User: The target is desulfoferrodoxin from Candidatus Onthousia: MKIYVCKKCGNVILKLEDKSEALVCCGEKMTLVEANTTEAATEKHLPVYEIKDGMINIKVGEVEHPMTDEHYISFIILASDDNYMIKKLTAGDKPEASFPYDKSYNKIYAYCNLHSLWLTEIK

The starting antibody Fv, numbered sequentially along each chain, is: VH: QVQLKQSGPGLVQPSQSLSITCTVSGFSLNDYAIHWVRQSPGKGLEWLGLIISDEEIEYSPAFISRLSISEDNSKSQVFFKMNSLQADDTAIYFCARGPKGGGNKAMYYWGQGTSVTVSS VL: DIVMTQSQKFMSTTVGDRVSITCKASQNVESFLAWYQQKPGQSPKLLIYSATKRRTGVPDRFTGSGSGTDFTLTISNMQSEDLADYFCQQLKPQPPYTFGGGTKLEIK

Predicted complex (target, then binder):
């Protein structure tokens, strides 16, 4: 899974087909985001989860992340090799998502507008 | 609570330098941008520059030759210095906090303002 | 530089009225537009960001609309505490981030 961001305007894209490297936004090449590389509080950013009754319940993180206009979790993704489920969030929402779950799903991503991409692998 | 407190008012003689310190509390300078804006009766609100980090500073082209913005994160302070002041630089100078990036640079929190008079 | 024009420098109004303040950009600024309120002797206060989104805590009688070059701040059911100066600012991601000249709301 490849996620790119524009440092200038904050556009975030998910690249579904990996063809050209020519992704330009605001006059400059978009930046490929690598998960878990930003120095910030892991207890507020790493997704935590509970699987129960065919559902996965996700929170970001063990300590609740802020959800203000300026500092928020923008989306949560549950991923497998072939499928994604995405919950978009905005300021004032709880930093949470619930999805139907099966064991093919093995990764949870959360994106913070200030502290970038965070990944928890499902065990 | 989020606060931005600016150094007191200043009287500056022509051709001298202006220095203002913006001391912040309730947030980390690592997470937000600090803008500088001035307001005068003749020119209204003018955006002067911003600092995100020591490596990410933006200046208005009109001021870039005589303006420097810096910070000391350990003291929660942002420093504004403008050289070669003239009478038309008389204004109220503000520091203001906005988001670090992500397409929203609106200024959510403002300092109280520093009134600056340039007189001979 | 992108020039922001607020063609009405003064507007007269009464409590309970619907007031619309306009702002025009010299170039397409998409939705990178903020609105501020300023009362005498105070710092500006953010009302609207991204052209249409209210800052948390701003009353719902304040509405931002428009995109591209033409923007409007609408105040429905005008209150006495809404008498102030109003400024737009374009925030297209390239400096400088320029302001409009302001619109002052006055009592009729």
């Amino acid at each position: 899974m490849k996620i790119y961001v524009c440092k200038k305007c904050g556009n975030v894209i998910l690249k579904l087909e990996d063809k050209s490297e020519a992704l330009v936004c605001c006059g400059e090449k978009m930046t490929l985001v690598e998960a878990n590389t930003t120095e910030a509080a892991t207890e507020k950013h790493l997704p935590v989860y509970e699987i129960k009754d065919g559902m996965i319940n996700i929170k970001v993180g063990e300590v609740e992340h802020p959800m203000t206009d300026e500092h928020y979790i923008s989306f949560i993704i549950l991923a497998s090799d072939d499928n994604y489920m995405i919950k978009k969030l905005t300021a004032g929402d709880k930093p949470e998502a619930s999805f139907p779950y099966d064991k093919s799903y093995n990764k949870i991503y959360a994106y913070c507008n200030l502290h970038s991409l965070w990944l928890t692998e499902i065990k | 609570q989020v606060q931005l407190k600016q150094s007191g008012p200043g009287l500056v003689q022509p051709s001298q330098s202006l220095s203002i310190t913006c001391t912040v509390s309730g947030f980390s300078l690592n997470d937000y941008a600090i803008h500088w804006v001035r307001q005068s009766p003749g020119k209204g609100l003018e955006w002067l520059g911003l600092i995100i980090s020591d490596e990410e500073i933006e200046y208005s082209p009109a001021f870039i030759s005589r303006l420097s913005i810096s910070e000391d994160n350990s003291k929660s302070q942002v420093f504004f210095k403008m050289n070669s002041l003239q009478a038309d630089d008389t204004a109220i100078y503000f520091c203001a906090r906005g988001p670090k990036g992500g397409g929203n640079k609106a200024m959510y929190y403002w300092g109280q303002g520093t009134s600056v008079t340039v007189s001979s | 530089d992108i020039v922001m024009t607020q063609s009405q420098k003064f507007m007269s109004t009464t409590v309970g009225d619907r007031v619309s303040i306009t702002c025009k950009a010299s170039q397409n600024v998409e939705s990178f537009l903020a609105w501020y309120q300023q009362k005498p002797g105070q710092s500006p206060k953010l009302l609207i960001y991204s052209a249409t989104k209210r800052r948390t805590g701003v009353p719902d009688r304040f509405t931002g609309s428009g995109s591209g070059t033409d923007f409007t701040l609408t105040i429905s059911n005008m209150q006495s505490e809404d008498l102030a100066d109003y400024f737009c600012q374009q925030l297209k991601p390239q400096p400088p981030y320029t302001f409009g000249g302001g619109t002052k709301l006055e009592i009729k």

Advisor: Every structure described here, and every gain, loss or neutral effect, is a computational estimate rather than a measurement.

User: What is the expected binding outcome of heavy-chain Y32H, G103Q and Y108R together?

Advisor: Probably greatly diminished binding. In the starting design, Y32 in CDR-H1 rests against target E70. In CDR-H3, G103 makes a backbone-to-backbone hydrogen bond with target C9, and Y108 lies against target D69 and E70. The mutant has no reliable predicted binding position, and no single mutation can take the blame.

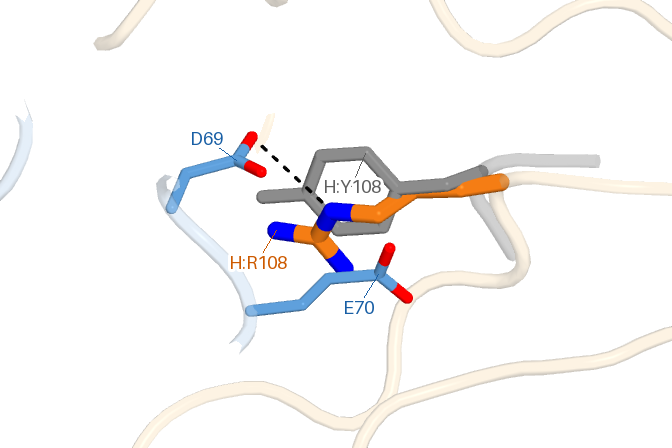
Heavy-chain Y108R by target D69 and E70, with the old side chain gray, the new one orange and target residues blue. Each close-up shows one of several predicted models, with close polar atoms joined by dashes; the discussion ignores those that don't recur across predictions.

User: Suppose heavy-chain G103V were introduced alone. What would happen?

Advisor: Predicted binding would weaken sharply. The backbone bond to target C9 gives way to a complex that cannot be modelled with confidence. Glycine allows close approaches and unusual backbone angles, so branched valine may crowd the target or distort the loop.

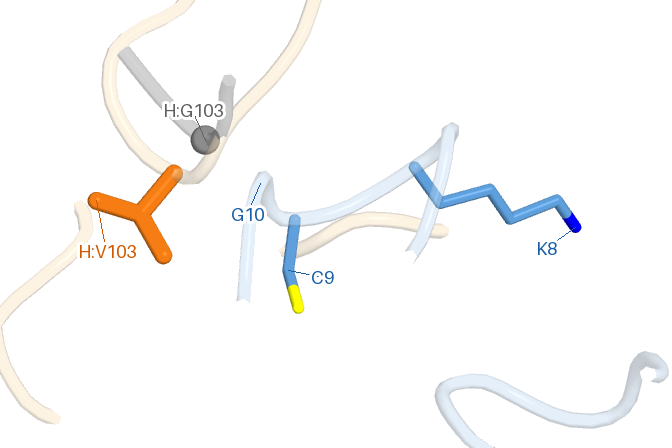
Heavy-chain G103V with target K8, C9 and G10.

User: Does the binder attach better after heavy-chain Y109H?

Advisor: No, it is predicted to attach about as before. Tyrosine and histidine both only graze target E70 from this CDR-H3 position, so there seems little to gain or lose. The starting design remains the running best.

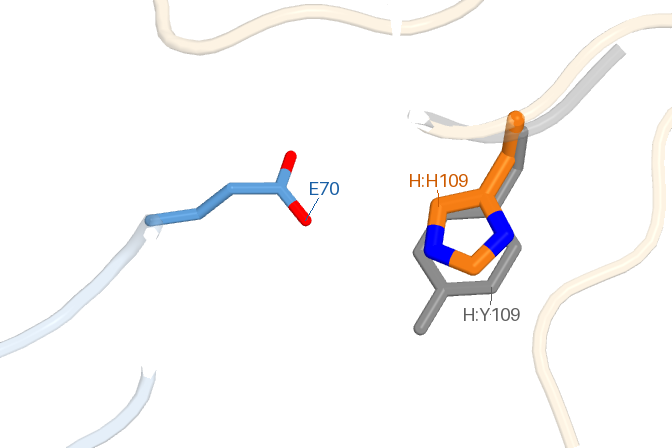
Heavy-chain Y109H near target E70.

User: Can I order heavy-chain Y108N without worrying about losing binding?

Advisor: No, predicted binding drops steeply. Tyrosine lays a broad ring against target D69 and E70, while the asparagine mutant finds no dependable placement. A short polar amide probably cannot replace that packing surface.

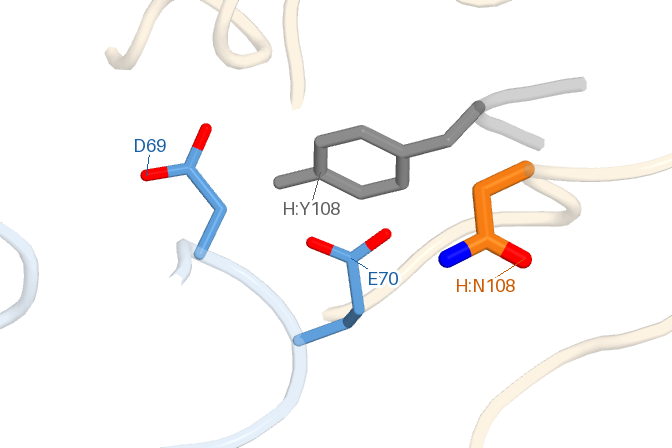
Heavy-chain Y108N beside target D69 and E70.

User: Up, down or flat: binding after heavy-chain P99H, G102S and G103Q?

Advisor: Far down, in the prediction. These CDR-H3 mutations replace P99, which sits against target E70, G102, which brushes target C9 and G10, and G103, the backbone partner of target C9. No convincing complex emerges. Losing G103 might be enough, given the valine result, but the effects cannot be separated.

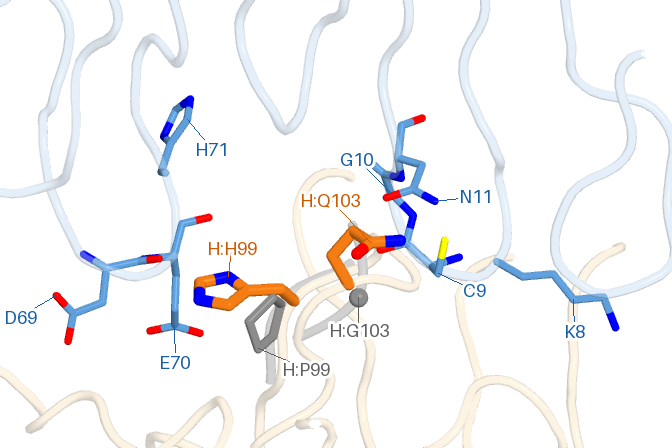
Heavy-chain G103Q and P99H, laid onto the earlier design's pose, with target K8 to N11 and D69 to H71.

User: Is binding lost with heavy-chain S53T?

Advisor: No, it is predicted to be preserved. Neither serine nor threonine keeps a steady contact with the target from this CDR-H2 position, so the extra methyl group probably has little to act on. The mutation is not kept.

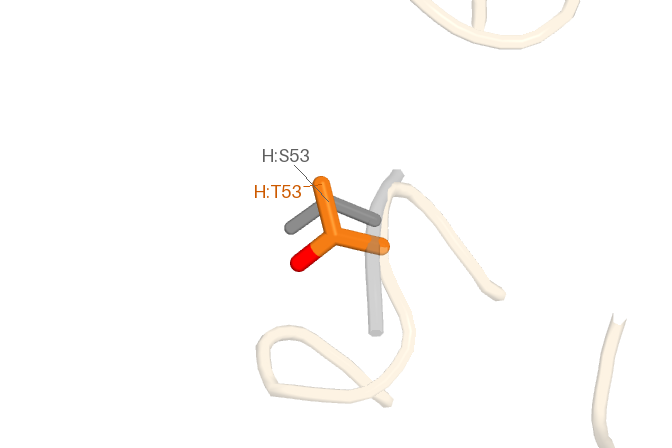
Heavy-chain S53T, with no target residue close enough to draw.

User: What is the expected outcome of heavy-chain Y32K?

Advisor: Much weaker binding is predicted. The tyrosine ring rests on target E70, and with lysine the binding position becomes uncertain. A positive charge near glutamate looks attractive on paper, but a flexible chain apparently cannot stand in for the ring.

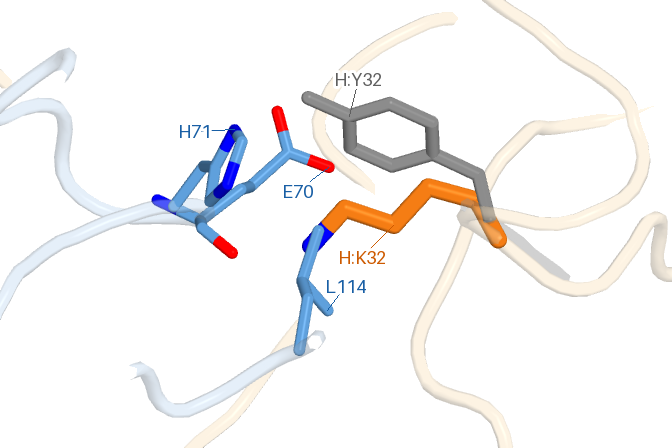
Heavy-chain Y32K, laid onto the earlier design's pose, with target E70, H71 and L114.

User: Suppose heavy-chain G102Q and G103Q were combined with light-chain P93Y. What would happen?

Advisor: Binding would be expected to fall a long way. The glycines lie by target C9, and P93 in CDR-L3 fits against target K8, C9 and C26. The mutant cannot be placed reliably. Three larger side chains may overcrowd this patch, though their individual effects are unknown.

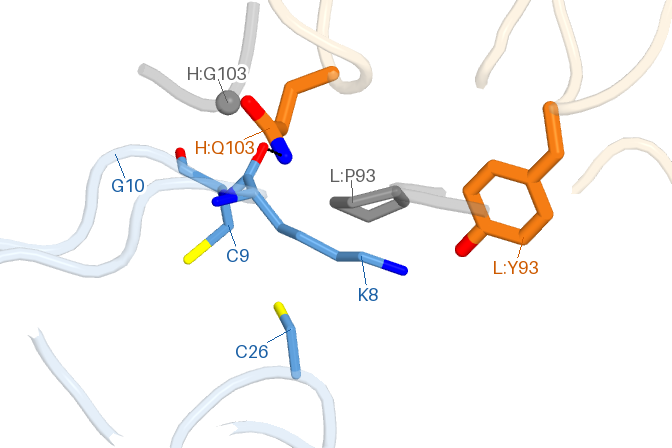
Heavy-chain G103Q and light-chain P93Y with target K8, C9, G10 and C26.

User: Does the binder attach better after heavy-chain Y108F?

Advisor: Yes, it is predicted to attach better. Phenylalanine keeps the packing against target D69 and E70. Heavy-chain Y32 also gains contact with target L114, while heavy-chain P99 eases off target E70. Set beside the asparagine result, this suggests that the ring matters and the hydroxyl is dispensable. This mutant becomes the running best.

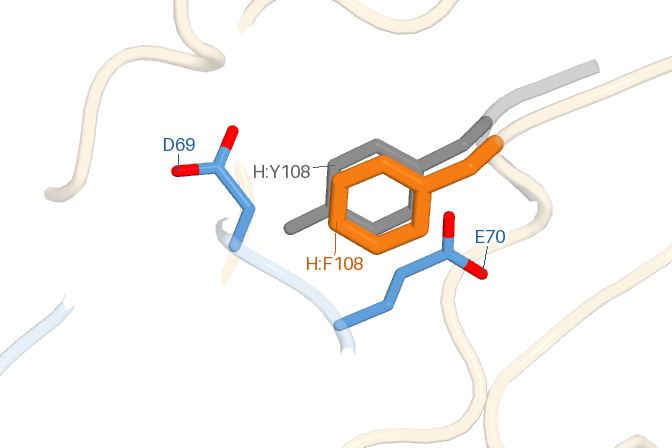
Heavy-chain Y108F beside target D69 and E70.

User: Can I add heavy-chain D54G with light-chain Q94N and Y97F without losing binding?

Advisor: Yes, predicted binding improves. Heavy-chain position 54 in CDR-H2 and light-chain position 97 in CDR-L3 have no lasting target contact before or after. Light-chain N94 just reaches target K8 and C26, where glutamine had no steady contact. So small a change hardly explains the gain, and no one mutation can be credited. All three join Y108F in the running best.

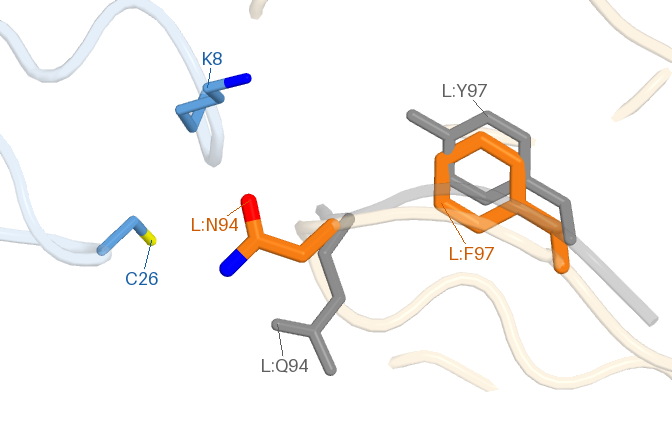
Light-chain Q94N and Y97F with target K8 and C26.

User: Up, down or flat: binding after light-chain R55N?

Advisor: Sharply down, as modelled. Both residues make only glancing contact with target D69 from CDR-L2, and heavy-chain P99 even regains its packing on target E70, so the contacts do not explain the loss. Arginine's positive charge may help at a distance near these acidic residues.

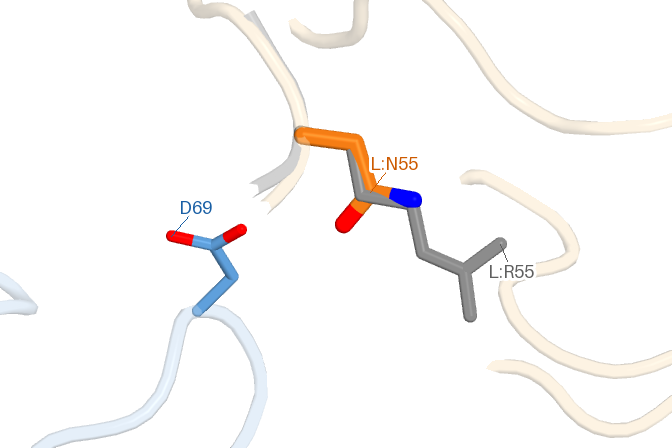
Light-chain R55N near target D69.

User: Is binding lost with heavy-chain P99N?

Advisor: No, it is expected to hold about level. Proline only skims target E70 in the running best. Asparagine hydrogen-bonds to that residue's backbone and packs against both it and target L114, while heavy-chain G102 gains a backbone bond to target K7. The costs of burying a polar group and losing proline's rigidity may offset these additions. Proline stays.

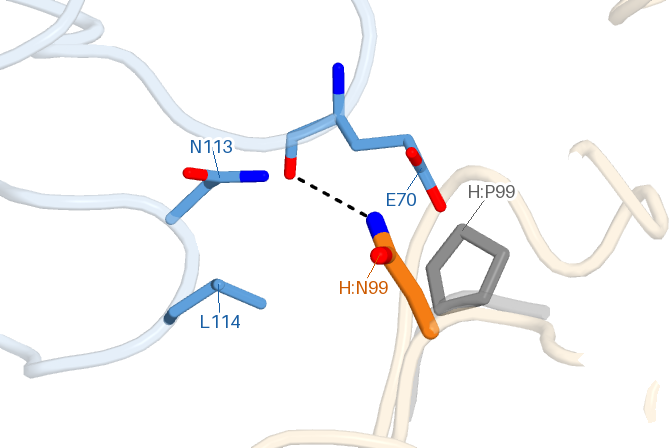
Heavy-chain P99N with target E70, N113 and L114.

User: What is the expected outcome of heavy-chain D31Y?

Advisor: Diminished binding, by the prediction. This CDR-H1 aspartate hydrogen-bonds to target H115 and packs against it. Tyrosine keeps the packing but bonds to the backbone of target E39 instead, which appears to be a poor trade.

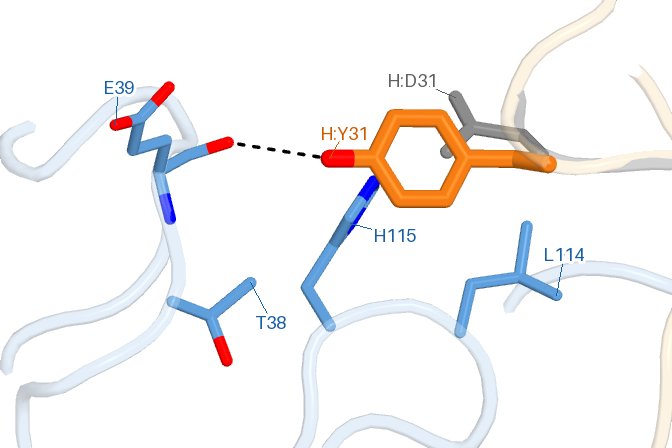
Heavy-chain D31Y with target T38, E39, L114 and H115.

User: Suppose heavy-chain D31Q were introduced instead. What would happen?

Advisor: Binding would be expected to weaken. Glutamine keeps the hydrogen bond to target H115 but loses the packing. Each replacement thus retains only part of what aspartate does, and both remove its charge, suggesting that a short acidic side chain suits this histidine.

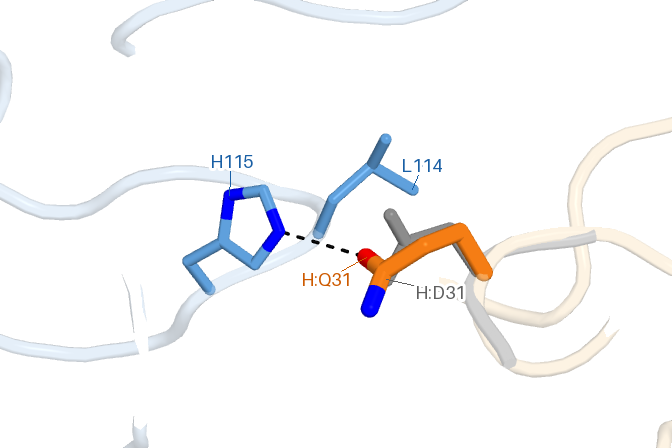
Heavy-chain D31Q beside target L114 and H115.

User: Does the binder attach better after heavy-chain G98T?

Advisor: Yes, it is predicted to attach far better. Glycine and threonine alike make only marginal contact with target E70, but neighboring heavy-chain P99 now packs against it. That contact also returned with light-chain R55N, so it is unlikely to be the whole explanation. Threonine restricts the backbone and may hold CDR-H3 in a shape suited to binding. G98T joins the running best.

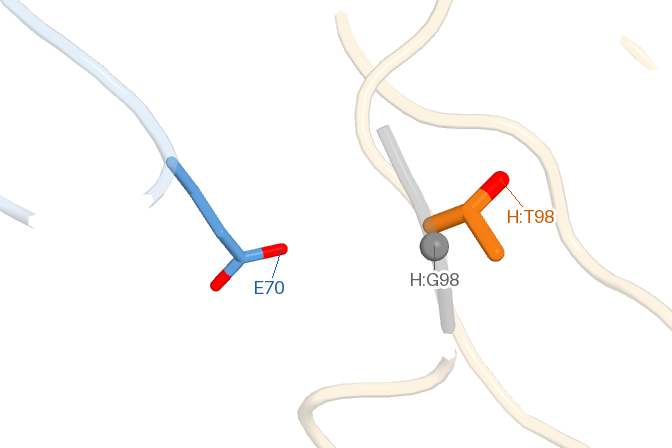
Heavy-chain G98T near target E70.

User: Can I order heavy-chain Y32T without worrying about losing binding?

Advisor: No, a large drop is predicted. Tyrosine spans target E70 and L114, whereas threonine makes no steady contact. Heavy-chain D31 also loses its packing on target H115, and a new contact between heavy-chain N104 and target Y72 does not appear to compensate. As with lysine, the missing ring is the likely cause.

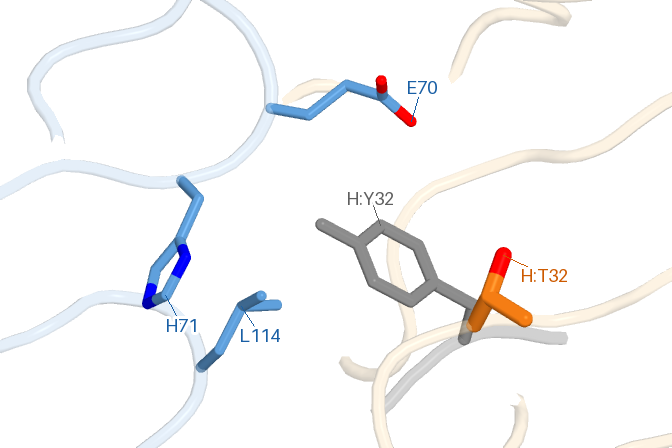
Heavy-chain Y32T with target E70, H71 and L114.

User: Up, down or flat: binding after heavy-chain Y32G and Y109W with light-chain N94D?

Advisor: Far down, by the prediction. In the running best, Y32 packs against target E70 and L114, Y109 now leans on target E70, and N94 brushes target K8. The mutant yields no trustworthy pose. Losing the Y32 ring is a plausible cause, given the single mutants there, but the other mutations may contribute.

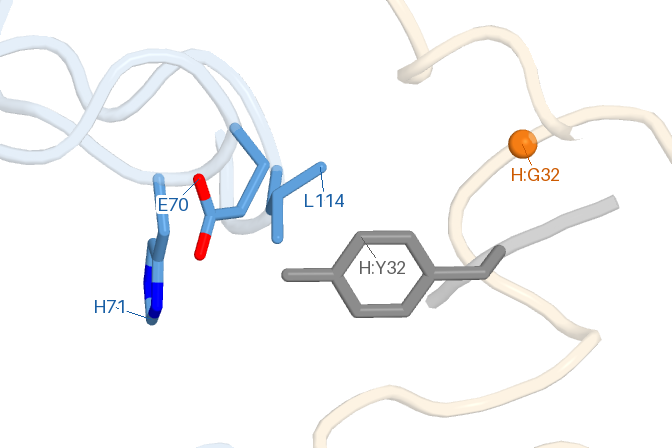
Heavy-chain Y32G with target E70, H71 and L114.

User: Which design is best overall?

Advisor: The one carrying heavy-chain D54G, G98T and Y108F with light-chain Q94N and Y97F. It is predicted to bind far better than the starting design, with a confidently modelled interface.

Its sequence is: VH: QVQLKQSGPGLVQPSQSLSITCTVSGFSLNDYAIHWVRQSPGKGLEWLGLIISGEEIEYSPAFISRLSISEDNSKSQVFFKMNSLQADDTAIYFCARTPKGGGNKAMFYWGQGTSVTVSS VL: DIVMTQSQKFMSTTVGDRVSITCKASQNVESFLAWYQQKPGQSPKLLIYSATKRRTGVPDRFTGSGSGTDFTLTISNMQSEDLADYFCQQLKPNPPFTFGGGTKLEIK

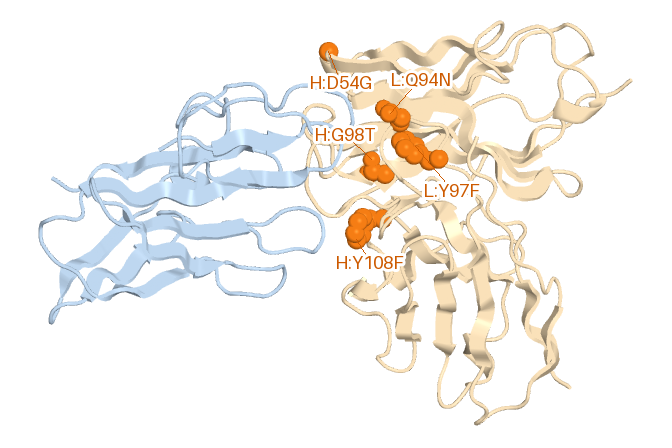
The whole final complex, with the target pale blue, the binder pale orange and side chains that differ from the start as orange spheres.

User: What does this target want from a binder?

Advisor: The predictions favor rings and complementary polar groups around the target's acidic D69 and E70. Heavy-chain F108 covers both, heavy-chain Y32 spans target E70 and L114, and heavy-chain R97 forms a salt bridge with target E70, against which heavy-chain P99 and Y109 also pack. Target D69 takes hydrogen bonds from light-chain Y49 and T56 and, through its backbone, from heavy-chain N104. Nearby, arginine is favored over asparagine at light-chain 55.

Target H115 appears to prefer aspartate at heavy-chain 31. Around target C9, light-chain F32 and P93 supply packing, and heavy-chain K105 bonds to the backbone of target K8. Several of these residues are never mutated alone, so their roles rest on the modelled contacts.

Within CDR-H3, the predictions favor threonine at 98 and glycine at 103, although the latter's bond to target C9 is not among the final design's main contacts. They argue against adding bulk at heavy-chain 103, giving up the rings at heavy-chain 32 and 108, or assuming that extra contacts alone will improve predicted binding.